The target is the Mu-like prophage protein gp16 from Treponema, possibly a single domain of it.

Target sequence: MDKRSNRSRLISLIHAQKNSAGLDEETYRLIVSGATGKHSCSECSMKELKEIFSDLNSVLSKQGKECYSFYPRWENPSMCDAVTARAKKLLGKDWKKRLDLFAKSRFKKDSYTKCDNNELKSVMAFLSKIDRKERVAK

Starting nanobody, numbered sequentially along the chain: DVQLVESGGGLVQPGGSLRLSCAASESDISRLIIAWYRQGPGEQRELVAVITSADSPGYADSVKGRFTISRDNAKNMVYLLMSNLRPEDTAVYYCNRNRGSPWGQGTQVTVSS

The predicted pose of the binder on its target:
Amino acid sequence: MDKRSNRSRLISLIHAQKNSAGLDEETYRLIVSGATGKHSCSECSMKELKEIFSDLNSVLSKQGKECYSFYPRWENPSMCDAVTARAKKLLGKDWKKRLDLFAKSRFKKDSYTKCDNNELKSVMAFLSKIDRKERVAK
Amino acid sequence: DVQLVESGGGLVQPGGSLRLSCAASESDISRLIIAWYRQGPGEQRELVAVITSADSPGYADSVKGRFTISRDNAKNMVYLLMSNLRPEDTAVYYCNRNRGSPWGQGTQVTVSS
């Protein structure tokens, strides 16, 4: 089982691209700096890393070499955990009862913990709507 | 191996400009990563600029904003346009493939009052 984060996996692919393209370390750093304004991948956001990845695939393609593919995994460890944390903060003591009633009413599920990720997105939207109404009423 | 020939060097006053050329006589360089290096008196050769096979440029901090690397595939040429030259830019300039080609003779750039 691959335990690495999407960020770590993408950085590993970028290093493989560097080696396949035949880039030494100094030249690689100039390419990263040209694309991002930063001197190493450790300073880069995921967006910047994806830009480097795309650029290096273009380099490999022009060299007639195989390009790399990046298939990110779901890294949100549980949408349910995110919903739970927000509901506890927003809804107080009755948070589970209210979430379960929403899930039963909207999705015919006895608990929000049985909802899939799309359904949990709807639960998060419900919480956002409540949050906005409570801020306006104050 | 790809044989690259540098040209365009010369004597120039501070603040001046020169354009260096990198040519191959018998090889197509349009798909290669090409870099410019320089070696000043008593110094190690240092990387100055790179242009990737996808035409993306990169520059060392010491020359960023003053030097421009470019490629002309129709002429099978890579150029280094050097602007606002300083005495510390005085060096023999070389172009090479990233990793593994023999060095050419280079072209001398001298920036002096």
């Amino acid at each position: 089982m691959d335990k690495r984060s999407n960020r770590s996996r993408l950085i590993s692919l970028i290093h493989a691209q560097k080696n396949s393209a035949g880039l030494d370390e100094e030249t690689y750093r100039l390419i990263v700096s040209g694309a991002t304004g930063k001197h190493s991948c450790s300073e880069c956001s995921m967006k910047e890393l994806k830009e480097i990845f795309s650029d290096l695939n273009s380099v490999l393609s022009k060299q007639g070499k195989e390009c790399y593919s990046f298939y990110p995994r779901w890294e949100n460890p549980s949408m349910c955990d995110a919903v739970t944390a927000r509901a506890k903060k927003l809804l107080g003591k009755d948070w589970k009862k209210r979430l379960d009633l929403f899930a039963k009413s909207r999705f015919k599920k006895d608990s929000y913990t049985k909802c899939d990720n799309n359904e949990l997105k709807s639960v998060m939207a419900f919480l956002s709507k409540i949050d906005r109404k409570e801020r306006v009423a104050k | 191996d790809v044989q690259l020939v540098e040209s365009g060097g010369g004597l120039v006053q501070p603040g001046g400009s020169l354009r260096l050329s990198c040519a191959a006589s018998e090889s197509d360089i349009s798909r290669l990563i090409i870099a410019w290096y320089r070696q000043g008196p008593g110094e190690q050769r240092e990387l100055v600029a790179v242009i990737t096979s996808a035409d993306s440029p990169g520059y060392a901090d010491s020359v960023k904003g003053r030097f421009t690397i470019s490629r002309d595939n129709a002429k099978n040429m890579v150029y280094l346009l050097m602007s606002n030259l300083r005495p510390e830019d005085t060096a023999v300039y070389y172009c090479n493939r990233n990793r593994g080609s023999p060095w050419g003779q280079g072209t001398q750039v001298t920036v002096s009052s």

All structures and binding outcomes here come from computation, and none has been measured.

## Round 1: Val50Leu

Val50, in the binder's CDR2, rests against Thr27 and Leu30 on a target helix. With leucine in its place, the modelled interaction gets much weaker, and the baseline stays. No reliable binding pose emerges, so contacts cannot explain why one extra carbon costs so much in this setting.

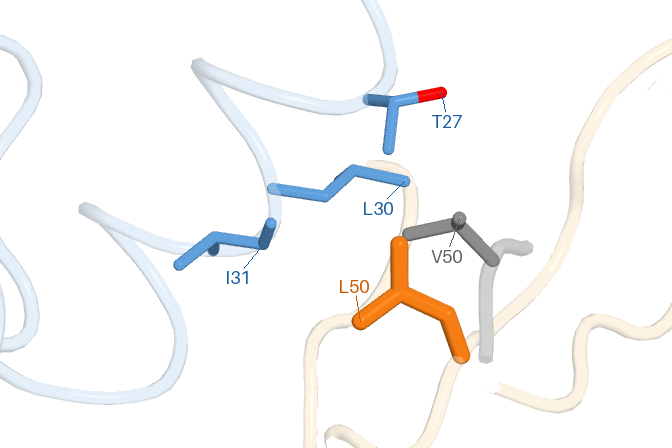
Val50Leu beside target Thr27, Leu30 and Ile31, with the old side chain gray, the new one orange and the target's residues blue. These views use one predicted model apiece and draw its polar contacts as dashes; the discussion ignores those that don't recur across predictions.

## Round 2: Arg31Gln + Tyr59Lys + Asn98Ser

The binder's Arg31 (CDR1) grazes target Lys62 and Gln63, and its Tyr59 (CDR2) grazes target Leu30. Asn98 (CDR3) lies against target Leu23 and Thr27, hydrogen-bonding to the latter. The combination is predicted to be very harmful and is dropped. Its placement is uncertain, and no single mutation can be blamed.

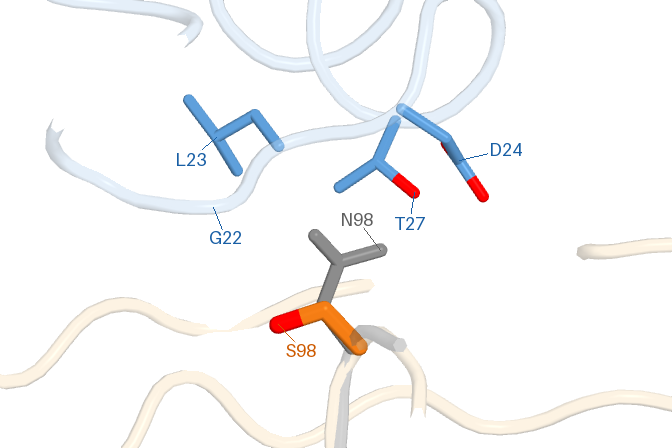
Asn98Ser, laid onto the earlier pose, near target Gly22, Leu23, Asp24 and Thr27.

## Round 3: Ile33Val + Ala54Lys + Gly58Ala

Binder Ile33 (CDR1) makes hydrophobic contact with target Leu23 and Val59. In CDR2, Ala54 meets target Ser58 and Val59, while Gly58 brushes target Leu30. This variant is far inferior by the score and has no dependable pose. Shortening Ile33 could thin the hydrophobic contact, but that remains a guess.

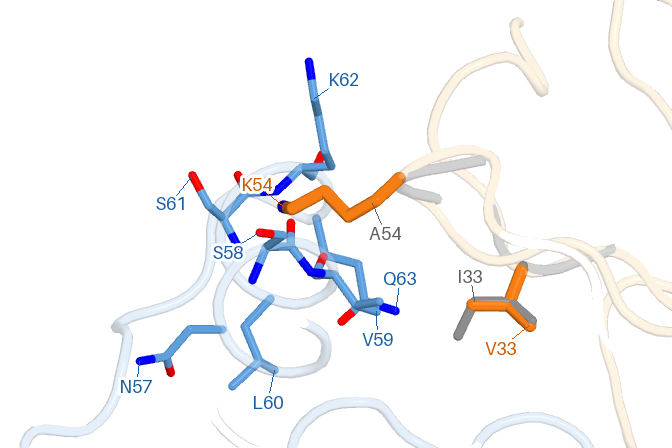
Ile33Val and Ala54Lys, laid onto the earlier pose, beside target residues Asn57 through Gln63.

## Round 4: Tyr59Phe

This mutation removes the hydroxyl from binder Tyr59, which only skims target Leu30. It is predicted to be harmless, with no gain, so the baseline stands. Phenylalanine makes the same faint contact, suggesting that the hydroxyl contributes little.

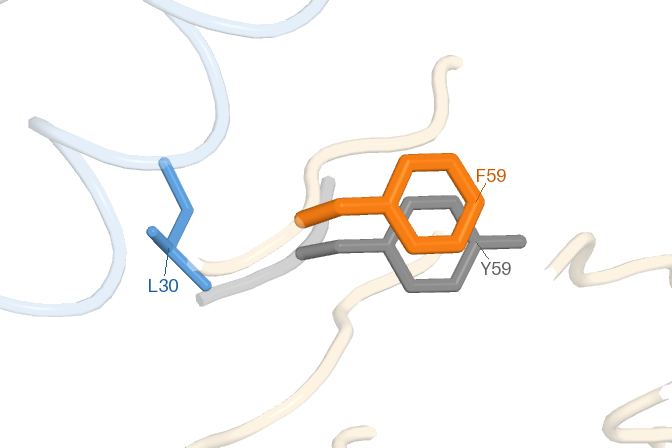
Tyr59Phe next to target Leu30.

## Round 5: Tyr59Arg

Here the binder's aromatic ring at the edge of target Leu30 gives way to a flexible cation. The modelled interaction is about the same, and tyrosine stays. Arginine also skims Leu30, while binder Lys64 loses its hydrogen bond to target Ser33. Neither the ring nor that bond appears essential.

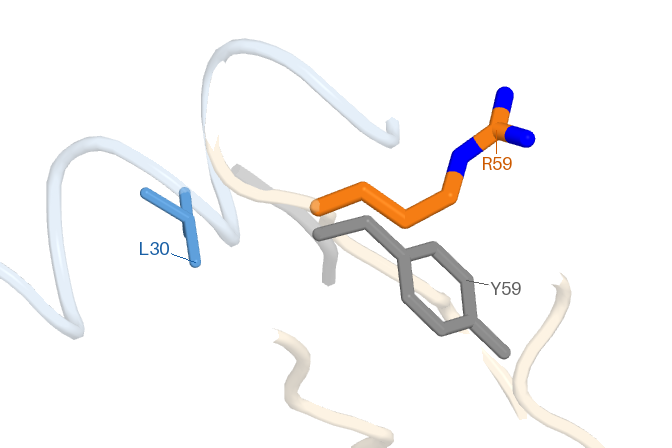
Tyr59Arg next to target Leu30.

## Round 6: Val50Leu + Ser53Ala + Arg99Tyr

Binder Val50 touches target Thr27 and Leu30, Ser53 (CDR2) hydrogen-bonds to the backbone of target Val59, and Arg99 (CDR3) lies against target Gly22. The set is predicted to be severely damaging and is discarded, with no credible pose. Alanine lacks serine's hydrogen-bonding hydroxyl, though Val50Leu alone already causes a large drop on this baseline.

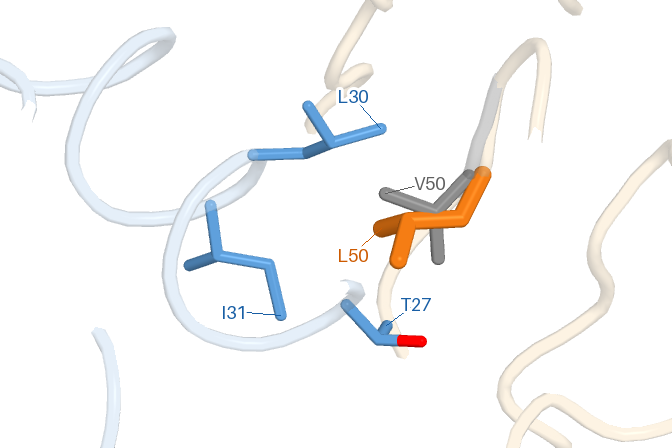
Val50Leu, laid onto the earlier pose, with target Thr27, Leu30 and Ile31.

## Round 7: Arg31Leu + Val50Leu + Ser56Arg

Binder Arg31 lightly touches target Lys62 and Gln63, Val50 sits on target Thr27 and Leu30, and Ser56 (CDR2) has no lasting contact. The modelled interaction gets stronger, and all three mutations enter the baseline.

Arg56 lies across target Gly34 and Ala35 and forms a salt bridge with Asp55. Binder Leu50 reaches target Ile31 as well as Thr27 and Leu30, and binder Leu31 leans on target Lys62, removing a pairing of positive charges. In exchange, binder Ile33 leaves target Leu23, and Thr52 and Ser53 lose their contacts with target Val59.

The salt bridge plausibly anchors a shifted pose that accommodates Leu50, although no mutation can take sole credit. A substitution that is costly alone can belong to a favorable combination.

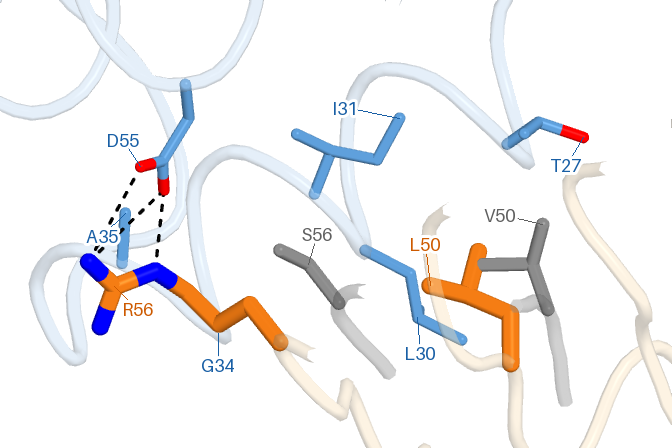
Val50Leu and Ser56Arg with target Thr27, Leu30, Ile31, Gly34, Ala35 and Asp55.

## Round 8: Ala54Ser + Arg56Lys + Arg99Tyr

Binder Ala54 now only grazes target Ser58. Arg56 covers target Gly34 and Ala35 and pairs with Asp55, while Arg99 touches target Gly22, near the similarly charged Lys65. By the score, the variant is greatly inferior, and it is set aside. No trustworthy pose results. Lysine keeps the charge but lacks arginine's flat guanidinium group, one possible cause among three changes.

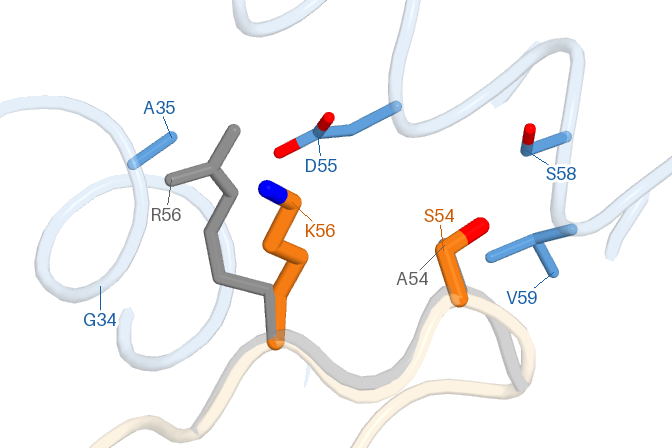
Arg56Lys and Ala54Ser, laid onto the earlier pose, with target Gly34, Ala35, Asp55, Ser58 and Val59.

## Round 9: Ser53Tyr + Arg56Tyr + Arg99Tyr

Tyrosines replace binder Ser53, which touches target Lys62; Arg56, the partner of target Asp55; and Arg99, beside target Gly22. The modelled interaction weakens sharply, leaving the baseline in place. The pose is unresolved, but tyrosine cannot make the salt bridge, and a ring at binder position 53 may crowd the target helix.

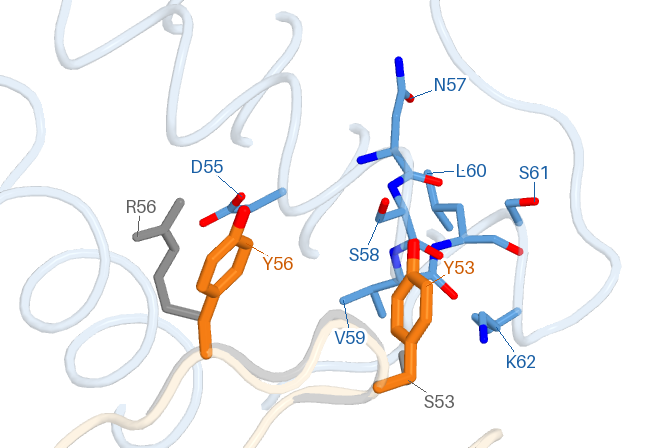
Arg56Tyr and Ser53Tyr, laid onto the earlier pose, with target Asp55 and Asn57 through Lys62.

## Round 10: Gly58Ala

Binder Gly58 makes glancing contact with target Leu30 and Gly34. Adding a methyl group is predicted to be tolerated, without improvement, so glycine remains. Alanine settles against Leu30, showing that a firmer contact need not improve the prediction.

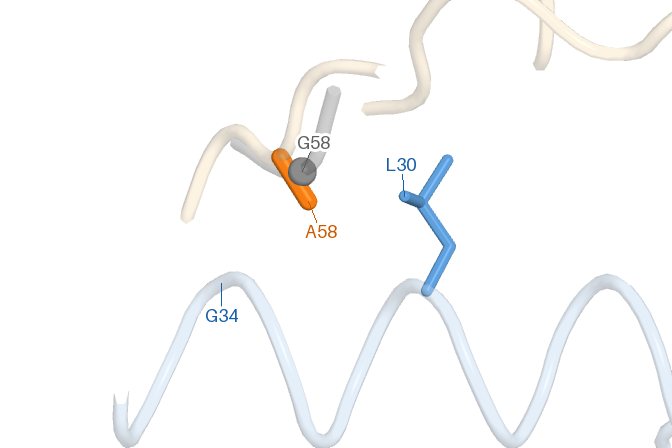
Gly58Ala beside target Leu30 and Gly34.

## Round 11: Pro57Gln + Gly58Ile + Asn98His

Binder Pro57 (CDR2) brushes target Gly34, and Gly58 brushes Leu30 and Gly34. Asn98 touches target Leu23 and Thr27 and hydrogen-bonds to the Gly22 backbone. Together the mutations are predicted to be highly harmful and are not kept. The model finds no convincing pose. Replacing both proline and glycine might reshape the loop that carries Arg56.

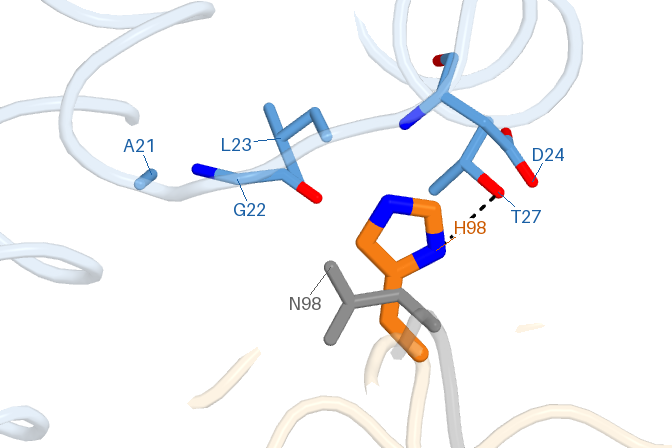
Asn98His near target Ala21, Gly22, Leu23, Asp24 and Thr27.

## Round 12: Ala54Met + Tyr59Asp + Arg99Ser

Binder Ala54 skims target Ser58, Tyr59 skims target Leu30 and Ser33, and Arg99 meets target Gly22 close to Lys65. The modelled interaction becomes far weaker, and the baseline holds. Any relief of repulsion from Lys65 is apparently outweighed, but without a reliable pose the cause is unclear.

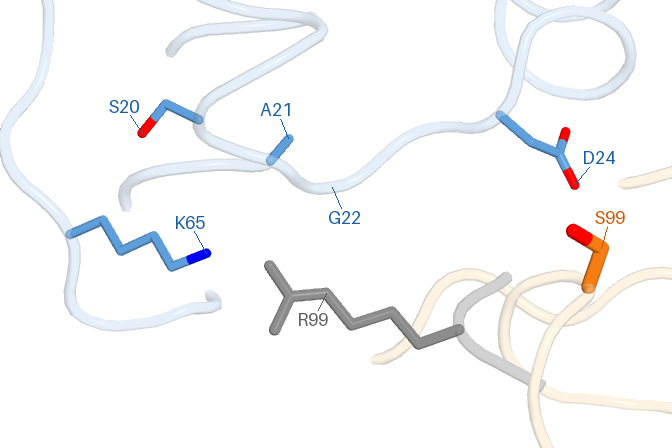
Arg99Ser, laid onto the earlier pose, near target Ser20, Ala21, Gly22, Asp24 and Lys65.

## Round 13: Ser53His

Binder Ser53 sits against target Lys62. Histidine here is predicted to be very damaging, so serine stays. The complex has no well-defined pose, yet this lone mutation places the problem at position 53. A rigid ring probably fits poorly so close to the helix, in keeping with the tyrosine variant.

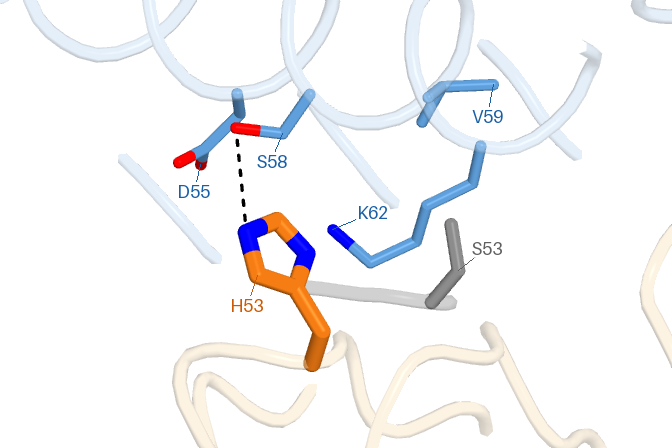
Ser53His with target Asp55, Ser58, Val59 and Lys62.

## Round 14: Leu31Asp + Ser53Asn + Asn98Leu

Binder Leu31 and Ser53 both touch target Lys62, while Asn98 contacts target Leu23, Thr27 and the Gly22 backbone. The result is far inferior by the score and is not carried forward.

Asp31 forms a salt bridge with target Lys62, Asn53 hydrogen-bonds to target Ser58, and binder Thr52 gains contact with target Asp55. Leu98 keeps the packing but loses the hydrogen bond. Packing also disappears between binder Leu50, Thr52 and Arg56 and target Thr27, Ile31 and Asp55, respectively. The new polar pairs apparently cannot repay a looser center.

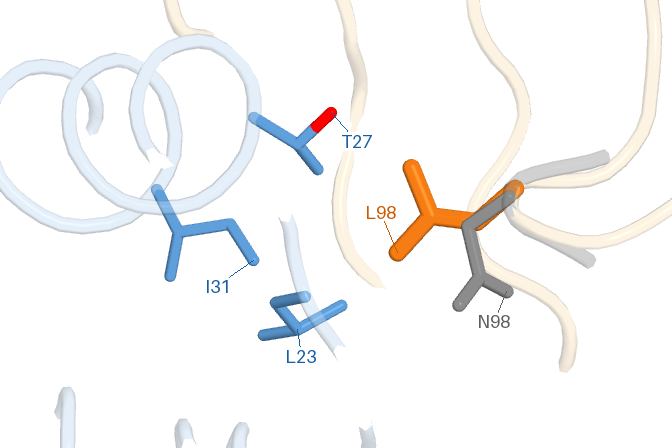
Asn98Leu, with the old binder laid onto the new pose, beside target Leu23, Thr27 and Ile31.

## Round 15: Thr52Val + Tyr59Trp + Arg99Thr

Binder Thr52 (CDR2) rests on target Ile31, Tyr59 grazes target Leu30 and Ser33, and Arg99 adjoins target Gly22. A large weakening of the modelled interaction follows, and the baseline is unchanged. Valine keeps threonine's shape without its hydroxyl, but the pose is too uncertain to say whether that matters.

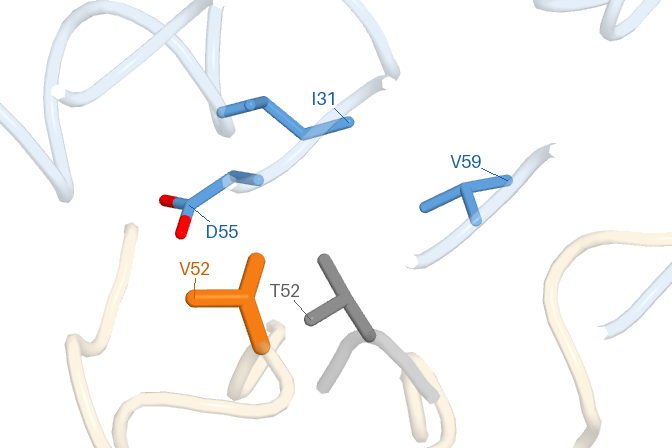
Thr52Val with target Ile31, Asp55 and Val59.

## Round 16: Asn98Lys

Binder Asn98 hydrogen-bonds to the backbone of target Gly22 and nestles against Leu23 and Thr27. Lysine is predicted to be advantageous and joins the baseline.

Lys98 itself makes no steady contact. Instead, its neighbor Arg99 gains packing and a salt bridge with target Glu26, while binder Arg56 loses some contact with target Asp55. The benefit seems indirect: lysine may reposition CDR3 so that Arg99 reaches an acidic partner.

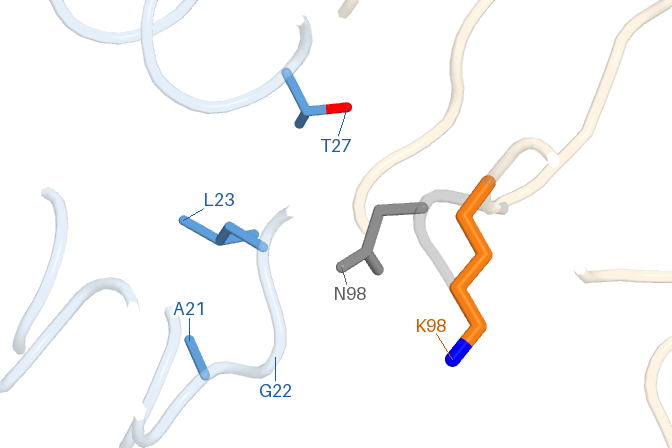
Asn98Lys near target Ala21, Gly22, Leu23 and Thr27.

## Round 17: Ser53Thr + Ala54Leu + Gly100Arg

Binder Ser53 touches target Lys62, Ala54 brushes target Asp55 and Ser58, and Gly100 (CDR3) has no stable contact. The trio is predicted to be helpful and becomes the baseline.

Thr53 fits against target Ser58, Val59 and Lys62, hydrogen-bonding to Ser58 and the Val59 backbone. Leu54 spreads over target Ser54, Asp55 and Ser58. Binder Thr52 gains packing and a hydrogen bond with target Asp55, and Arg56 regains its packing there. Arg99 loses packing against target Glu26 but keeps the salt bridge, and Arg100 makes no lasting contact. A closer CDR2 fit is the likely explanation, though the mutations are not tested separately.

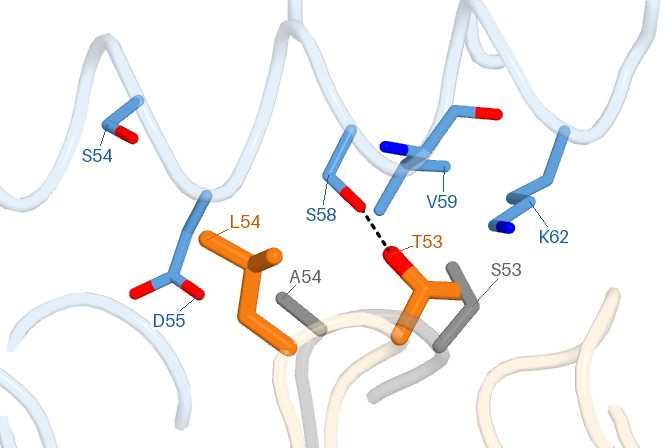
Ser53Thr and Ala54Leu with target Ser54, Asp55, Ser58, Val59 and Lys62.

## What the target wants

The best design carries Arg31Leu + Val50Leu + Ser53Thr + Ala54Leu + Ser56Arg + Asn98Lys + Gly100Arg. It is far superior to the start by the score, with a confidently predicted interface.

Final sequence: DVQLVESGGGLVQPGGSLRLSCAASESDISLLIIAWYRQGPGEQRELVALITTLDRPGYADSVKGRFTISRDNAKNMVYLLMSNLRPEDTAVYYCNRKRRSPWGQGTQVTVSS

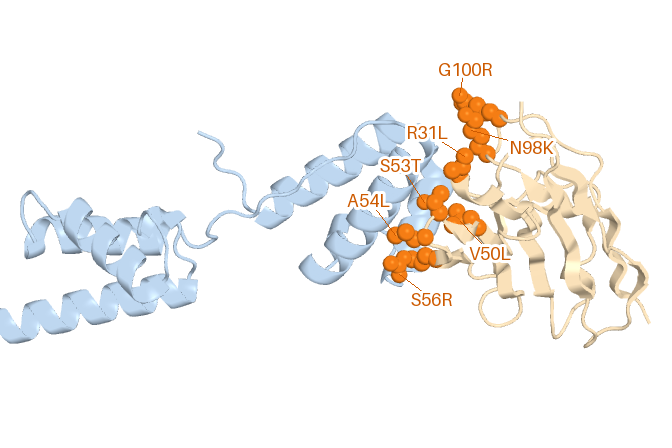
The final complex, with the target pale blue, the binder pale orange and side chains that differ from the start as orange spheres.

The predictions favor an interface carried mainly by CDR2 across the target's helices. Aliphatic side chains suit the hydrophobic surface: binder Leu47 and Leu50 share target Leu30, Leu50 also covers Thr27 and Ile31, and binder Ile33 meets target Val59. Leucines at binder positions 31 and 54 lie against target Lys62 and the stretch around Ser58, respectively. Compact, hydroxyl-bearing threonines at binder positions 52 and 53 supply hydrogen bonds to target Asp55, Ser58 and the Val59 backbone.

They also favor arginines facing the target's acids, with binder Arg56 at Asp55 and Arg99 at Glu26, the latter apparently helped by Lys98. Every variant replacing either arginine fares much worse, though always with other mutations present. Binder positions 58 and 59 accept some substitutions without gain.

The predictions argue against a ring at binder position 53, against Leu50 without its accompanying mutations, and against new polar contacts that come at the expense of central packing.